# Mutations in an antibody Fv designed against Immunity protein 42

Target, Immunity protein 42: MLSGNPDSFAIWCDAVDLWSTPDFANGCLGYFMGGELIWSNRSTLGVDLSMLARLYCMKNSVEDADLFHRPPSDAYRELCERAFPSMDSAAESSDFTHLVSAESLSDEGHYVFLIEDEKMAKLIYGFKENSREIGEVVLACGEFQSVVRDALAKCPKEFNTGGR

Starting Fv, with VH and VL each numbered sequentially: VH: EVKLLESGGGLVQPGGSLKLSCAASGFTISTYFMNWVRQAPGKGLEWIGEIFPSRGMVNYTPSLKDKFIISRDNAKNTLYLQMIKVRSEDTALYYCVRENADYFVLDSWGQGTLVTVSA VL: QAVVTQESALTTSPGETVTLTCRSSTGDLKNIFFVNWVQEKPDHLFTGLIGGTSNRAPGVPARFSGSLIGDKAALTITGAQTEDEAIYFCALWDLELYVFGGGTKLTVL

The two are predicted to dock like this:
């Protein structure tokens, strides 16, 4: 199952019956960003999708013109610090406003952030807080959210067609 | 086999505090979204908030954010609702609700525990 | 926050098809709201029937189906049975919280 355009942004998910239980569809979930795939083979797909539906950006603007125009490495570093402050910080001080990677992707260290500026948006992504290589793809404003909505509508129906 | 049993309701004075419990059996609460919902006499259902699987992040109805604390004890397989500085409008049946994320459905409900706030 | 509107009461007969509807004050239900349908039987016995607008929960009879009809969500009971007499709530997930309708009392005579 693929939602969106892999040359800009798409969500891929496939349930694997052998890995699934009566209670949970398990399988693979990945993001295509500018033709590049990041993915996990340890996704509990319903939970991942339900958490995507709850992302801050799905209801609220994530406008930040300053971050949008910063070098990607600087923006990525700052957003990682906001989301994953040191262990001395209280959990309620974490700021996930721009974090948009699915839970299974974040669990494997694949962090993806969304930044908006007027009519444009971009995803910046890397591997863990100290990533030396930072990817970037520019999207139309609302494109990320539209792909998520399409995945939420399509993926559960594909996984839940058989008896469990 | 899935069962949710709320307890801890009762009579409480305005300004008081109360902690409700929901004992879950037949499933592991830390792997599901869990919810609290209430129904005041003669009124409809009102969602209070949710606790996420695994890491246990909590979201609340914005107008209720400062009135309630949702938590869970994974070892006891129990969900909690702490009520803070209760008022007469908090009189209601309080339900523990499981969400099945594969179907996006609030599939299993407890029988509710009654909280009565009176002077 | 949205206001969710349902019929207050409907009457049907065993074997008939009945459709309950659910409408949001904020408009179109597509792409923003995922509809839940919940059945309440006496005394306060709640069961989730449908989620994600059309996904039937495991163990729910096949006569229950969910759909979108125009600007409304719909719960259709195809071949109603006497045990289907209940109150039916819809709930909308508005990306932040669930908002419940007032409930429809279905009478099966």
């Amino acid at each position: 199952m693929l939602s969106g355009n892999p040359d800009s942004f798409a969500i891929w998910c496939d349930a694997v019956d052998l890995w699934s239980t009566p209670d949970f569809a398990n399988g693979c979930l990945g993001y295509f960003m500018g033709g590049e795939l990041i993915w996990s083979n340890r996704s509990t797909l319903g939970v991942d999708l339900s958490m995507l539906a709850r992302l801050y950006c799905m209801k609220n603007s994530v406008e930040d013109a300053d971050l949008f125009h910063r070098p990607p490495s600087d923006a990525y570093r700052e957003l990682c610090e906001r989301a994953f402050p040191s262990m001395d910080s209280a959990a309620e001080s974490s700021d996930f406003t721009h974090l948009v990677s699915a839970e299974s992707l974040s669990d494997e260290g694949h962090y993806v952030f969304l930044i908006e500026d007027e009519k444009m948006a971009k995803l910046i992504y890397g591997f863990k807080e100290n990533s030396r290589e930072i990817g970037e793809v520019v999207l139309a404003c609302g494109e990320f959210q539209s792909v998520v909505r399409d995945a939420l509508a399509k993926c559960p129906k594909e996984f839940n067609t058989g008896g469990r | 086999e899935v069962k949710l049993l709320e307890s801890g309701g009762g009579l409480v004075q305005p300004g008081g505090s109360l902690k409700l419990s929901c004992a879950a059996s037949g499933f592991t609460i830390s792997t599901y979204f869990m919810n609290w919902v209430r129904q005041a006499p003669g009124k409809g259902l009102e969602w209070i908030g949710e606790i996420f699987p695994s890491r246990g992040m909590v979201n609340y109805t914005p107008s209720l954010k400062d009135k309630f604390i949702i938590s869970r004890d994974n070892a006891k397989n129990t969900l909690y609702l702490q009520m803070i500085k209760v008022r007469s409008e908090d009189t209601a049946l309080y339900y523990c609700v499981r969400e099945n994320a594969d179907y996006f459905v609030l599939d299993s409900w407890g029988q509710g525990t009654l909280v009565t706030v009176s002077a | 926050q949205a206001v969710v509107t349902q019929e207050s009461a409907l009457t049907t007969s065993p074997g008939e098809t009945v459709t309950l509807t659910c409408r949001s004050s904020t408009g179109d239900l597509k792409n923003i709201f995922f509809v839940n349908w919940v059945q309440e039987k006496p005394d306060h016995l709640f069961t989730g029937l449908i989620g994600g607008t059309s996904n039937r929960a495991p163990g729910v009879p096949a006569r229950f189906s969910g759909s979108l009809i125009g600007d409304k969500a719909a719960l259709t009971i195809t071949g109603a049975q006497t045990e289907d007499e209940a109150i039916y709530f819809c709930a909308l997930w508005d990306l932040e919280l669930y908002v419940f309708g007032g409930g429809t009392k279905l009478t099966v005579l």

All structures and binding effects described here are computational predictions, and none is measured.

## Step 1: VH D102S and Y103F

Next to the starting design, the first incumbent, the VH D102S/Y103F variant is predicted to bind about equally well. Both CDR-H3 mutations give up polar contacts with target R164, while S102 hydrogen-bonds to the backbone of target D23 and A25. The R164 contacts seem dispensable or replaceable. The incumbent stays.

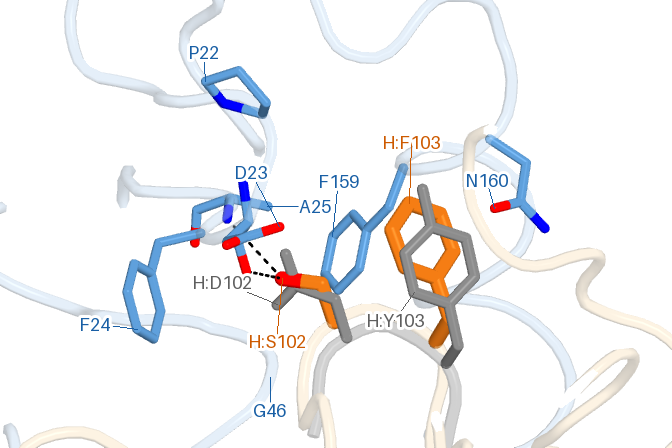
VH D102S and Y103F near target D23, A25 and N160, with old side chains gray, new ones orange and target residues blue. In every panel, a dashed line is a polar contact in that particular model; some don't hold up in repeat predictions, and the text doesn't count them.

## Step 2: VH R55G and VL D94G

Following VH R55G and VL D94G, the complex is predicted to be far less stable. VH R55 had formed salt bridges with target E103 and D107, and VL D94 with target K59. Lost charge pairing or added loop flexibility could be responsible, but the variant has no reliable pose and is discarded.

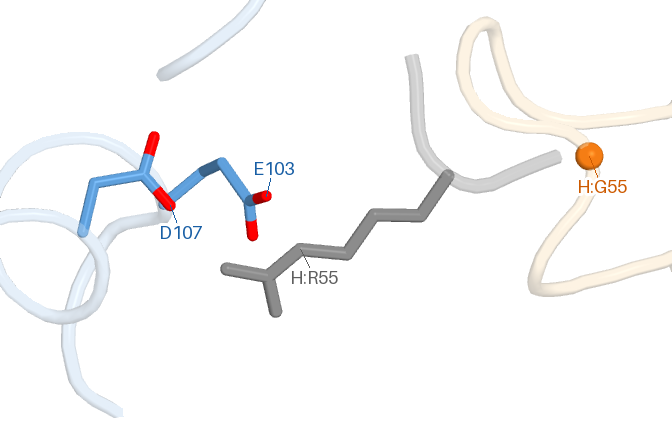
VH R55G overlaid on the earlier pose, with target E103 and D107.

## Step 3: VH F33Y and VL D94N

Taken together, VH F33Y and VL D94N appear to disfavor predicted binding strongly. The first adds a hydroxyl to a ring lying against target S50, M51 and R54; the second neutralizes a partner of target K59. No dependable pose emerges to distinguish their effects, and both are dropped.

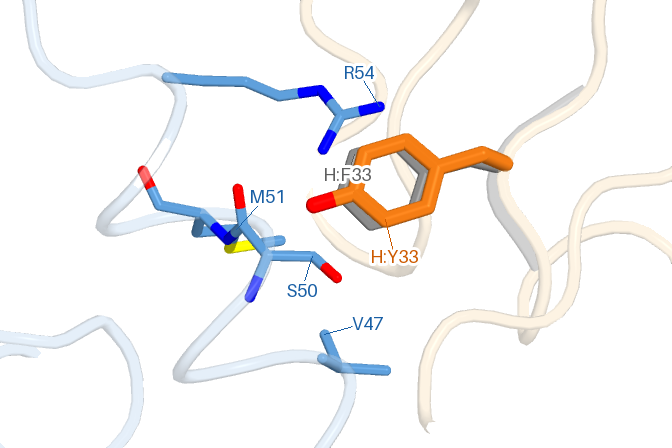
VH F33Y overlaid on the earlier pose, with target V47, S50, M51 and R54.

## Step 4: VL N31D, V35A and W93F

The predicted outcome of VL N31D, V35A and W93F is a loss, and the incumbent stands. Neither D31 nor A35 contacts the target steadily. F93 still meets target R54 with a smaller ring, but VL E96 loses its salt bridge to target K59. No single mutation can be blamed.

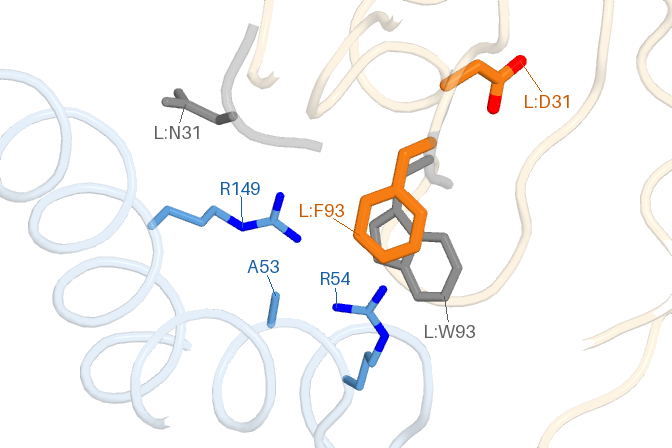
VL W93F and N31D with target A53, R54 and R149.

## Step 5: VH P53Y

In terms of predicted binding, VH P53Y is a step backward and is rejected. The CDR-H2 proline rests on target M51, whereas tyrosine only grazes target E103. A new hydrogen bond from VH S54 to E103 does not compensate, suggesting that the compact, rigid residue fits better.

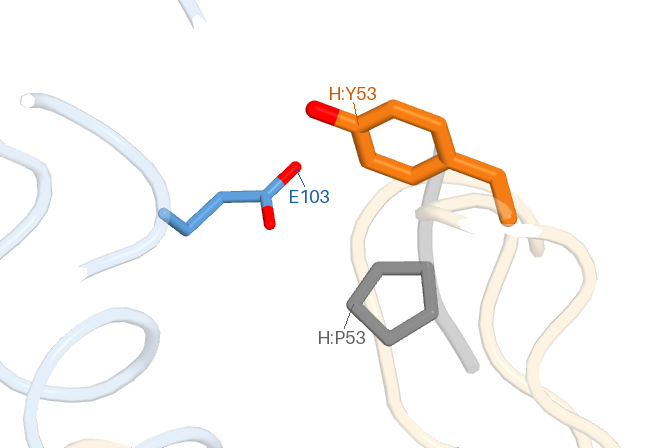
VH P53Y near target E103, with the old binder overlaid on the new pose.

## Step 6: VL F34V

With VL F34V installed, the Fv is expected to be a far inferior binder. Phenylalanine reaches from CDR-L1 to target L152, and valine makes no steady contact. This hydrophobic patch probably needs a longer side chain, so F34 stays.

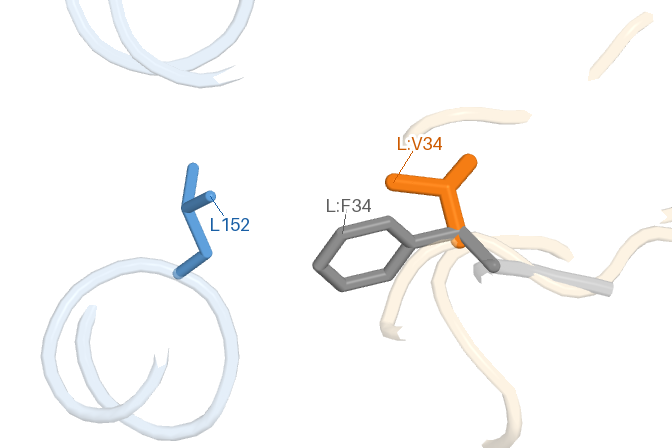
VL F34V beside target L152.

## Step 7: VH F104R

Next to the incumbent, the VH F104R variant is predicted to bind about equally well and is not retained. Phenylalanine covers target L49, S50, L152 and P156. Arginine keeps the L152 contact and hydrogen-bonds to the backbone of L152 and C155, apparently trading hydrophobic burial for polar bonding.

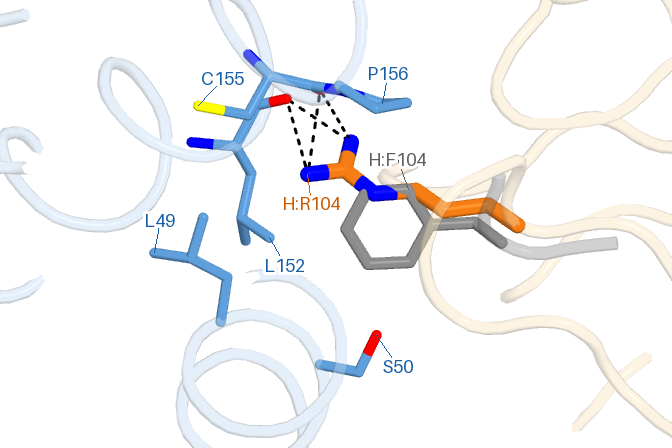
VH F104R with target L49, S50, L152, C155 and P156.

## Step 8: VH F104Q and VL S54E

Following VH F104Q and VL S54E, the modelled complex is more stable, and this variant becomes the incumbent. VH Q104 gives up some packing but hydrogen-bonds to the target L152 backbone and still touches P156. In CDR-L2, VL E54 turns a hydrogen bond with target K157 into a salt bridge. Either could explain the gain, which comes despite loss of the salt bridge between VL D94 and target K59.

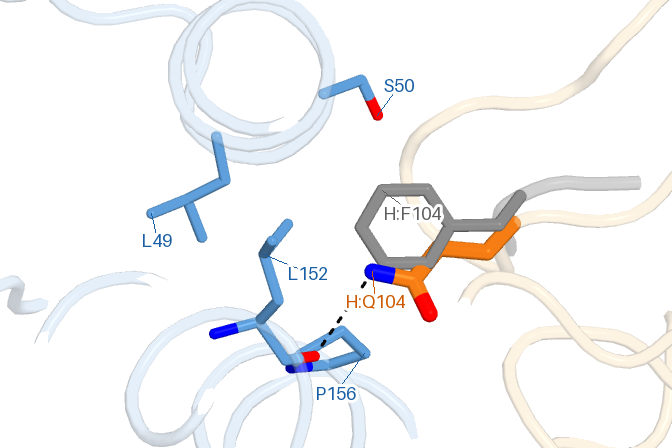
VH F104Q with target L49, S50, L152 and P156.

## Step 9: VH F33Y, E50Q and D102Q

Taken together, VH F33Y, E50Q and D102Q appear strongly unfavorable for predicted binding, yield no reliable pose and are discarded. They remove the acids paired with target R54 and R164. F33Y also featured in step 3, which casts suspicion on its hydroxyl without isolating it.

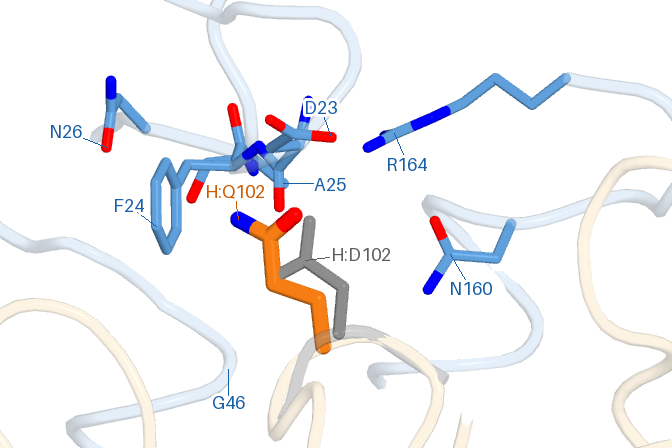
VH D102Q overlaid on the earlier pose, with target D23, F24, A25, N160 and R164.

## Step 10: VH Y32F

The predicted outcome of VH Y32F is essentially no change, and Y32 stays. The CDR-H1 ring loses its hydrogen bond to target D23 but lies against both D23 and F24, so the hydroxyl seems to add little.

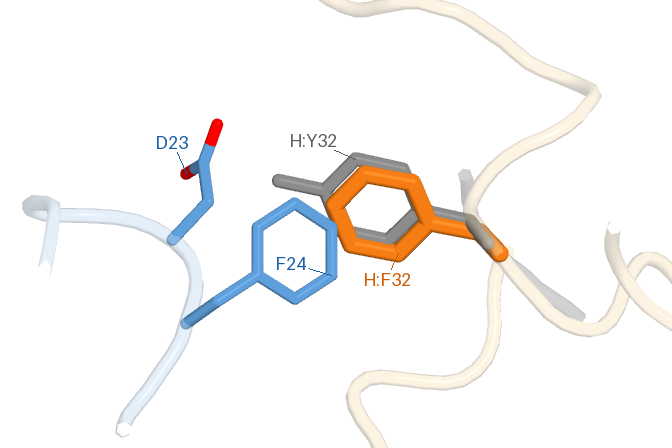
VH Y32F with target D23 and F24.

## Step 11: VH T31D, VH N100H and VL L95Y

In terms of predicted binding, VH T31D and N100H with VL L95Y improve on the incumbent and replace it. VH D31 keeps the contact with target F24. VH H100, where asparagine only brushed target D23, hydrogen-bonds to its backbone and packs against F24. VL Y95 turns marginal contacts into packing on target A53, M58 and R149. The larger rings plausibly fill unused space, though their contributions are not separated.

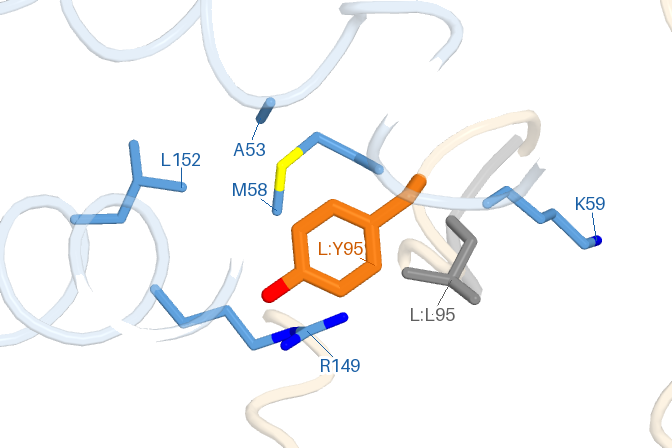
VL L95Y with target A53, M58, K59, R149 and L152.

## Step 12: VH S54R

With VH S54R installed, the Fv is expected to be an inferior binder, so serine stays. Arginine adds a salt bridge to target E103 where there was no steady contact. However, VH F52 leaves target R54 and VH P53 leaves target V47 and M51, so the new bond may come at the expense of CDR-H2 fit.

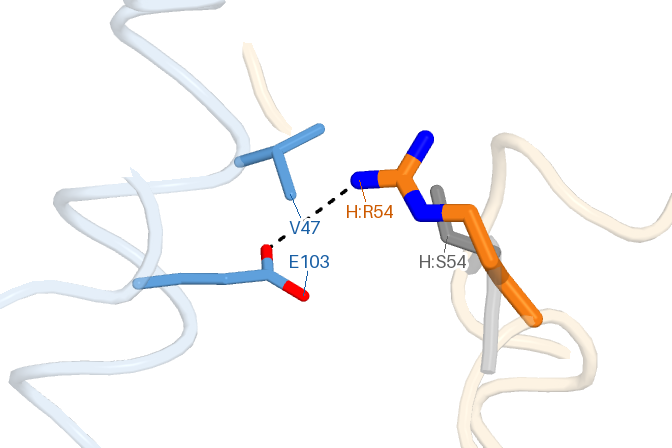
VH S54R with target V47 and E103.

## Step 13: VH P53T

Next to the incumbent, the VH P53T variant is predicted to bind far worse and is rejected. Threonine loses proline's contacts with target V47 and M51, and VH Q104 loses its bond to the target L152 backbone. Since large and small replacements both fare badly, proline may matter for loop shape.

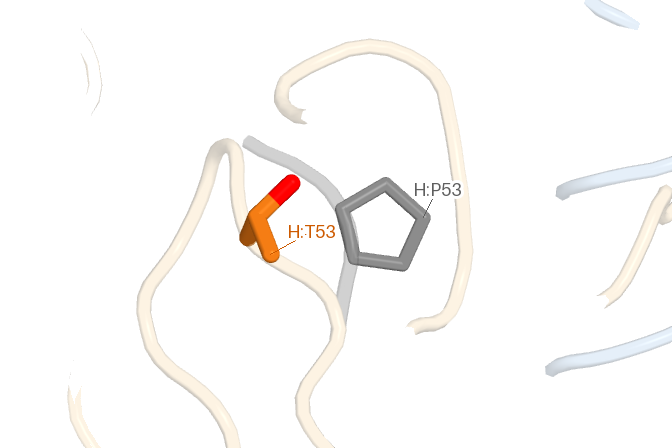
VH P53T, with the old binder overlaid on the new pose and no target residue close enough to draw.

## Step 14: VH A101W and VL Y95D

Following VH A101W and VL Y95D, the complex is predicted to be far less stable, and both are dropped. Tryptophan may overcrowd the site where alanine meets target G46 and V47, while aspartate removes the ring covering target A53, M58 and R149. Without a credible pose, the cause remains open.

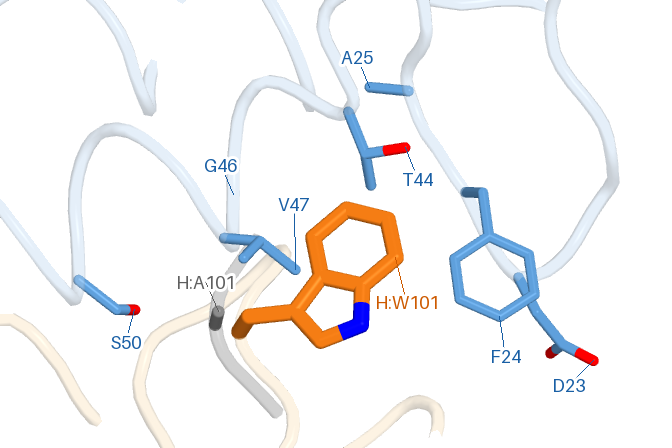
VH A101W with target F24, G46, V47 and S50.

## Step 15: VH F33W, VH E50Q and VL F34M

Taken together, VH F33W, VH E50Q and VL F34M appear roughly neutral for predicted binding and are not retained. VH W33 hydrogen-bonds to target S50 and lies against M51 and R54, so size alone is unlikely to explain the F33Y results. VH Q50 replaces the salt bridge to target R54 with a hydrogen bond. VL M34 still reaches target L152, as valine could not.

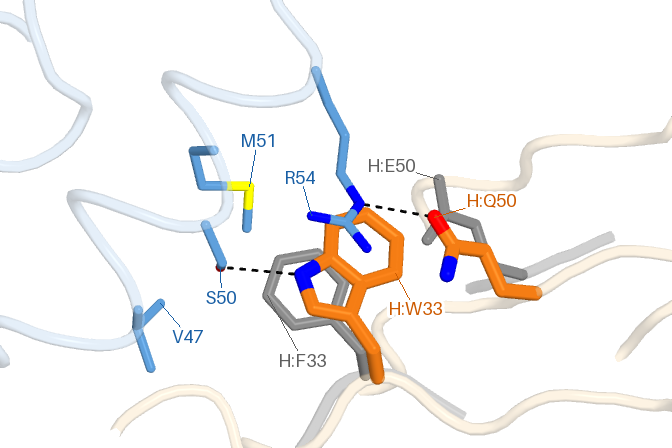
VH F33W and E50Q with target V47, S50, M51 and R54.

## Step 16: VH E99F

The predicted outcome of VH E99F is an improvement, making it the incumbent. Glutamate's salt bridge to target R54 gives way to a ring that only skims S50 and R54. The contacts do not explain the gain, although avoiding burial of another acid alongside VH E50 might help.

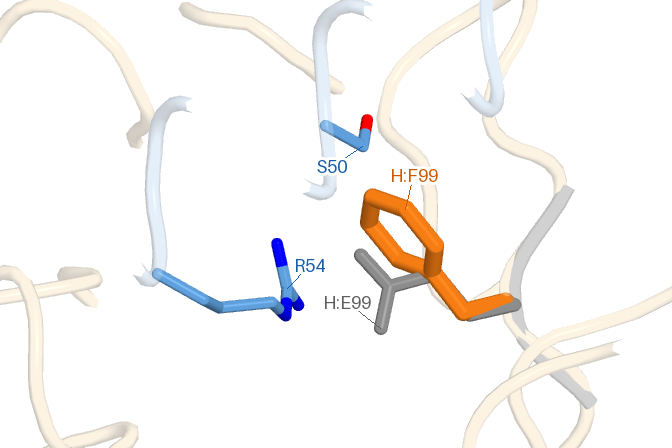
VH E99F with target S50 and R54.

## Step 17: VL K30R, N55Y and W93Q

In terms of predicted binding, VL K30R, N55Y and W93Q are a step backward and are not kept. R30 makes no steady contact, and Y55 gains packing on target P156 and K157. Q93 loses tryptophan's hydrogen bond to the target A53 backbone and most of its contact with R54. Both variants lacking W93 fare worse, though each carries other mutations.

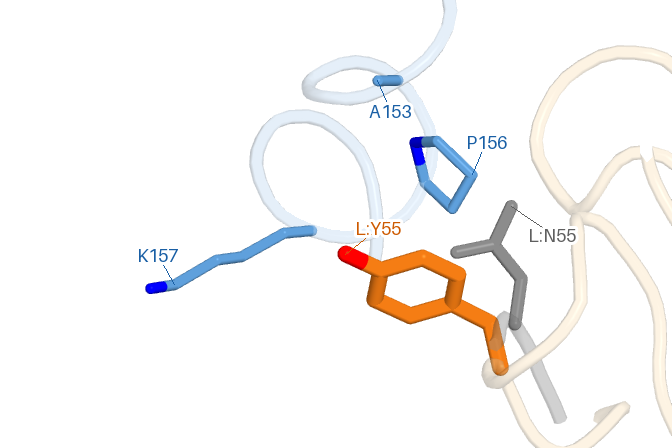
VL N55Y with target A153, P156 and K157.

## Final design

The best design, from step 16, carries VH T31D, E99F, N100H and F104Q with VL S54E and L95Y. It is predicted to bind far better than the start, with a confidently modelled interface.

Final sequence: VH: EVKLLESGGGLVQPGGSLKLSCAASGFTISDYFMNWVRQAPGKGLEWIGEIFPSRGMVNYTPSLKDKFIISRDNAKNTLYLQMIKVRSEDTALYYCVRFHADYQVLDSWGQGTLVTVSA VL: QAVVTQESALTTSPGETVTLTCRSSTGDLKNIFFVNWVQEKPDHLFTGLIGGTENRAPGVPARFSGSLIGDKAALTITGAQTEDEAIYFCALWDYELYVFGGGTKLTVL

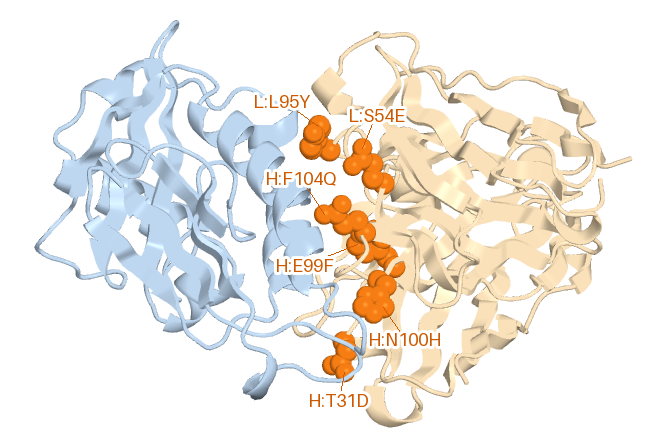
The final complex, with the target pale blue, the binder pale orange and side chains differing from the start as orange spheres.

## What the predictions favor

At the target helix spanning G46 to R54, the predictions favor aromatic packing from VH F33, VH F52 and VL W93, with compact residues at VH P53 and A101. Target R54 keeps a polar partner at VH 50, while phenylalanine outperforms glutamate at VH 99.

The target's D23–A25 loop suits rings at VH 32 and 100 and backbone hydrogen bonds from VH H100 and D102. Target L152 calls for a long hydrophobic side chain at VL 34 and accepts a backbone hydrogen bond from VH 104. VL Y95 covers target A53, M58 and R149. At the edges, VH R55 pairs with target E103, and VL D94 and E96 with target K59; the bridge from VL E54 to target K157 is not among the final contacts.

The clearest changes to avoid are replacing VH P53, shortening VL F34 to valine and placing arginine at VH 54. VH F33Y, R55G and A101W, and substitutions at VL W93, D94 and Y95, are suspect only from combinations. An extra salt bridge does not by itself ensure better predicted binding.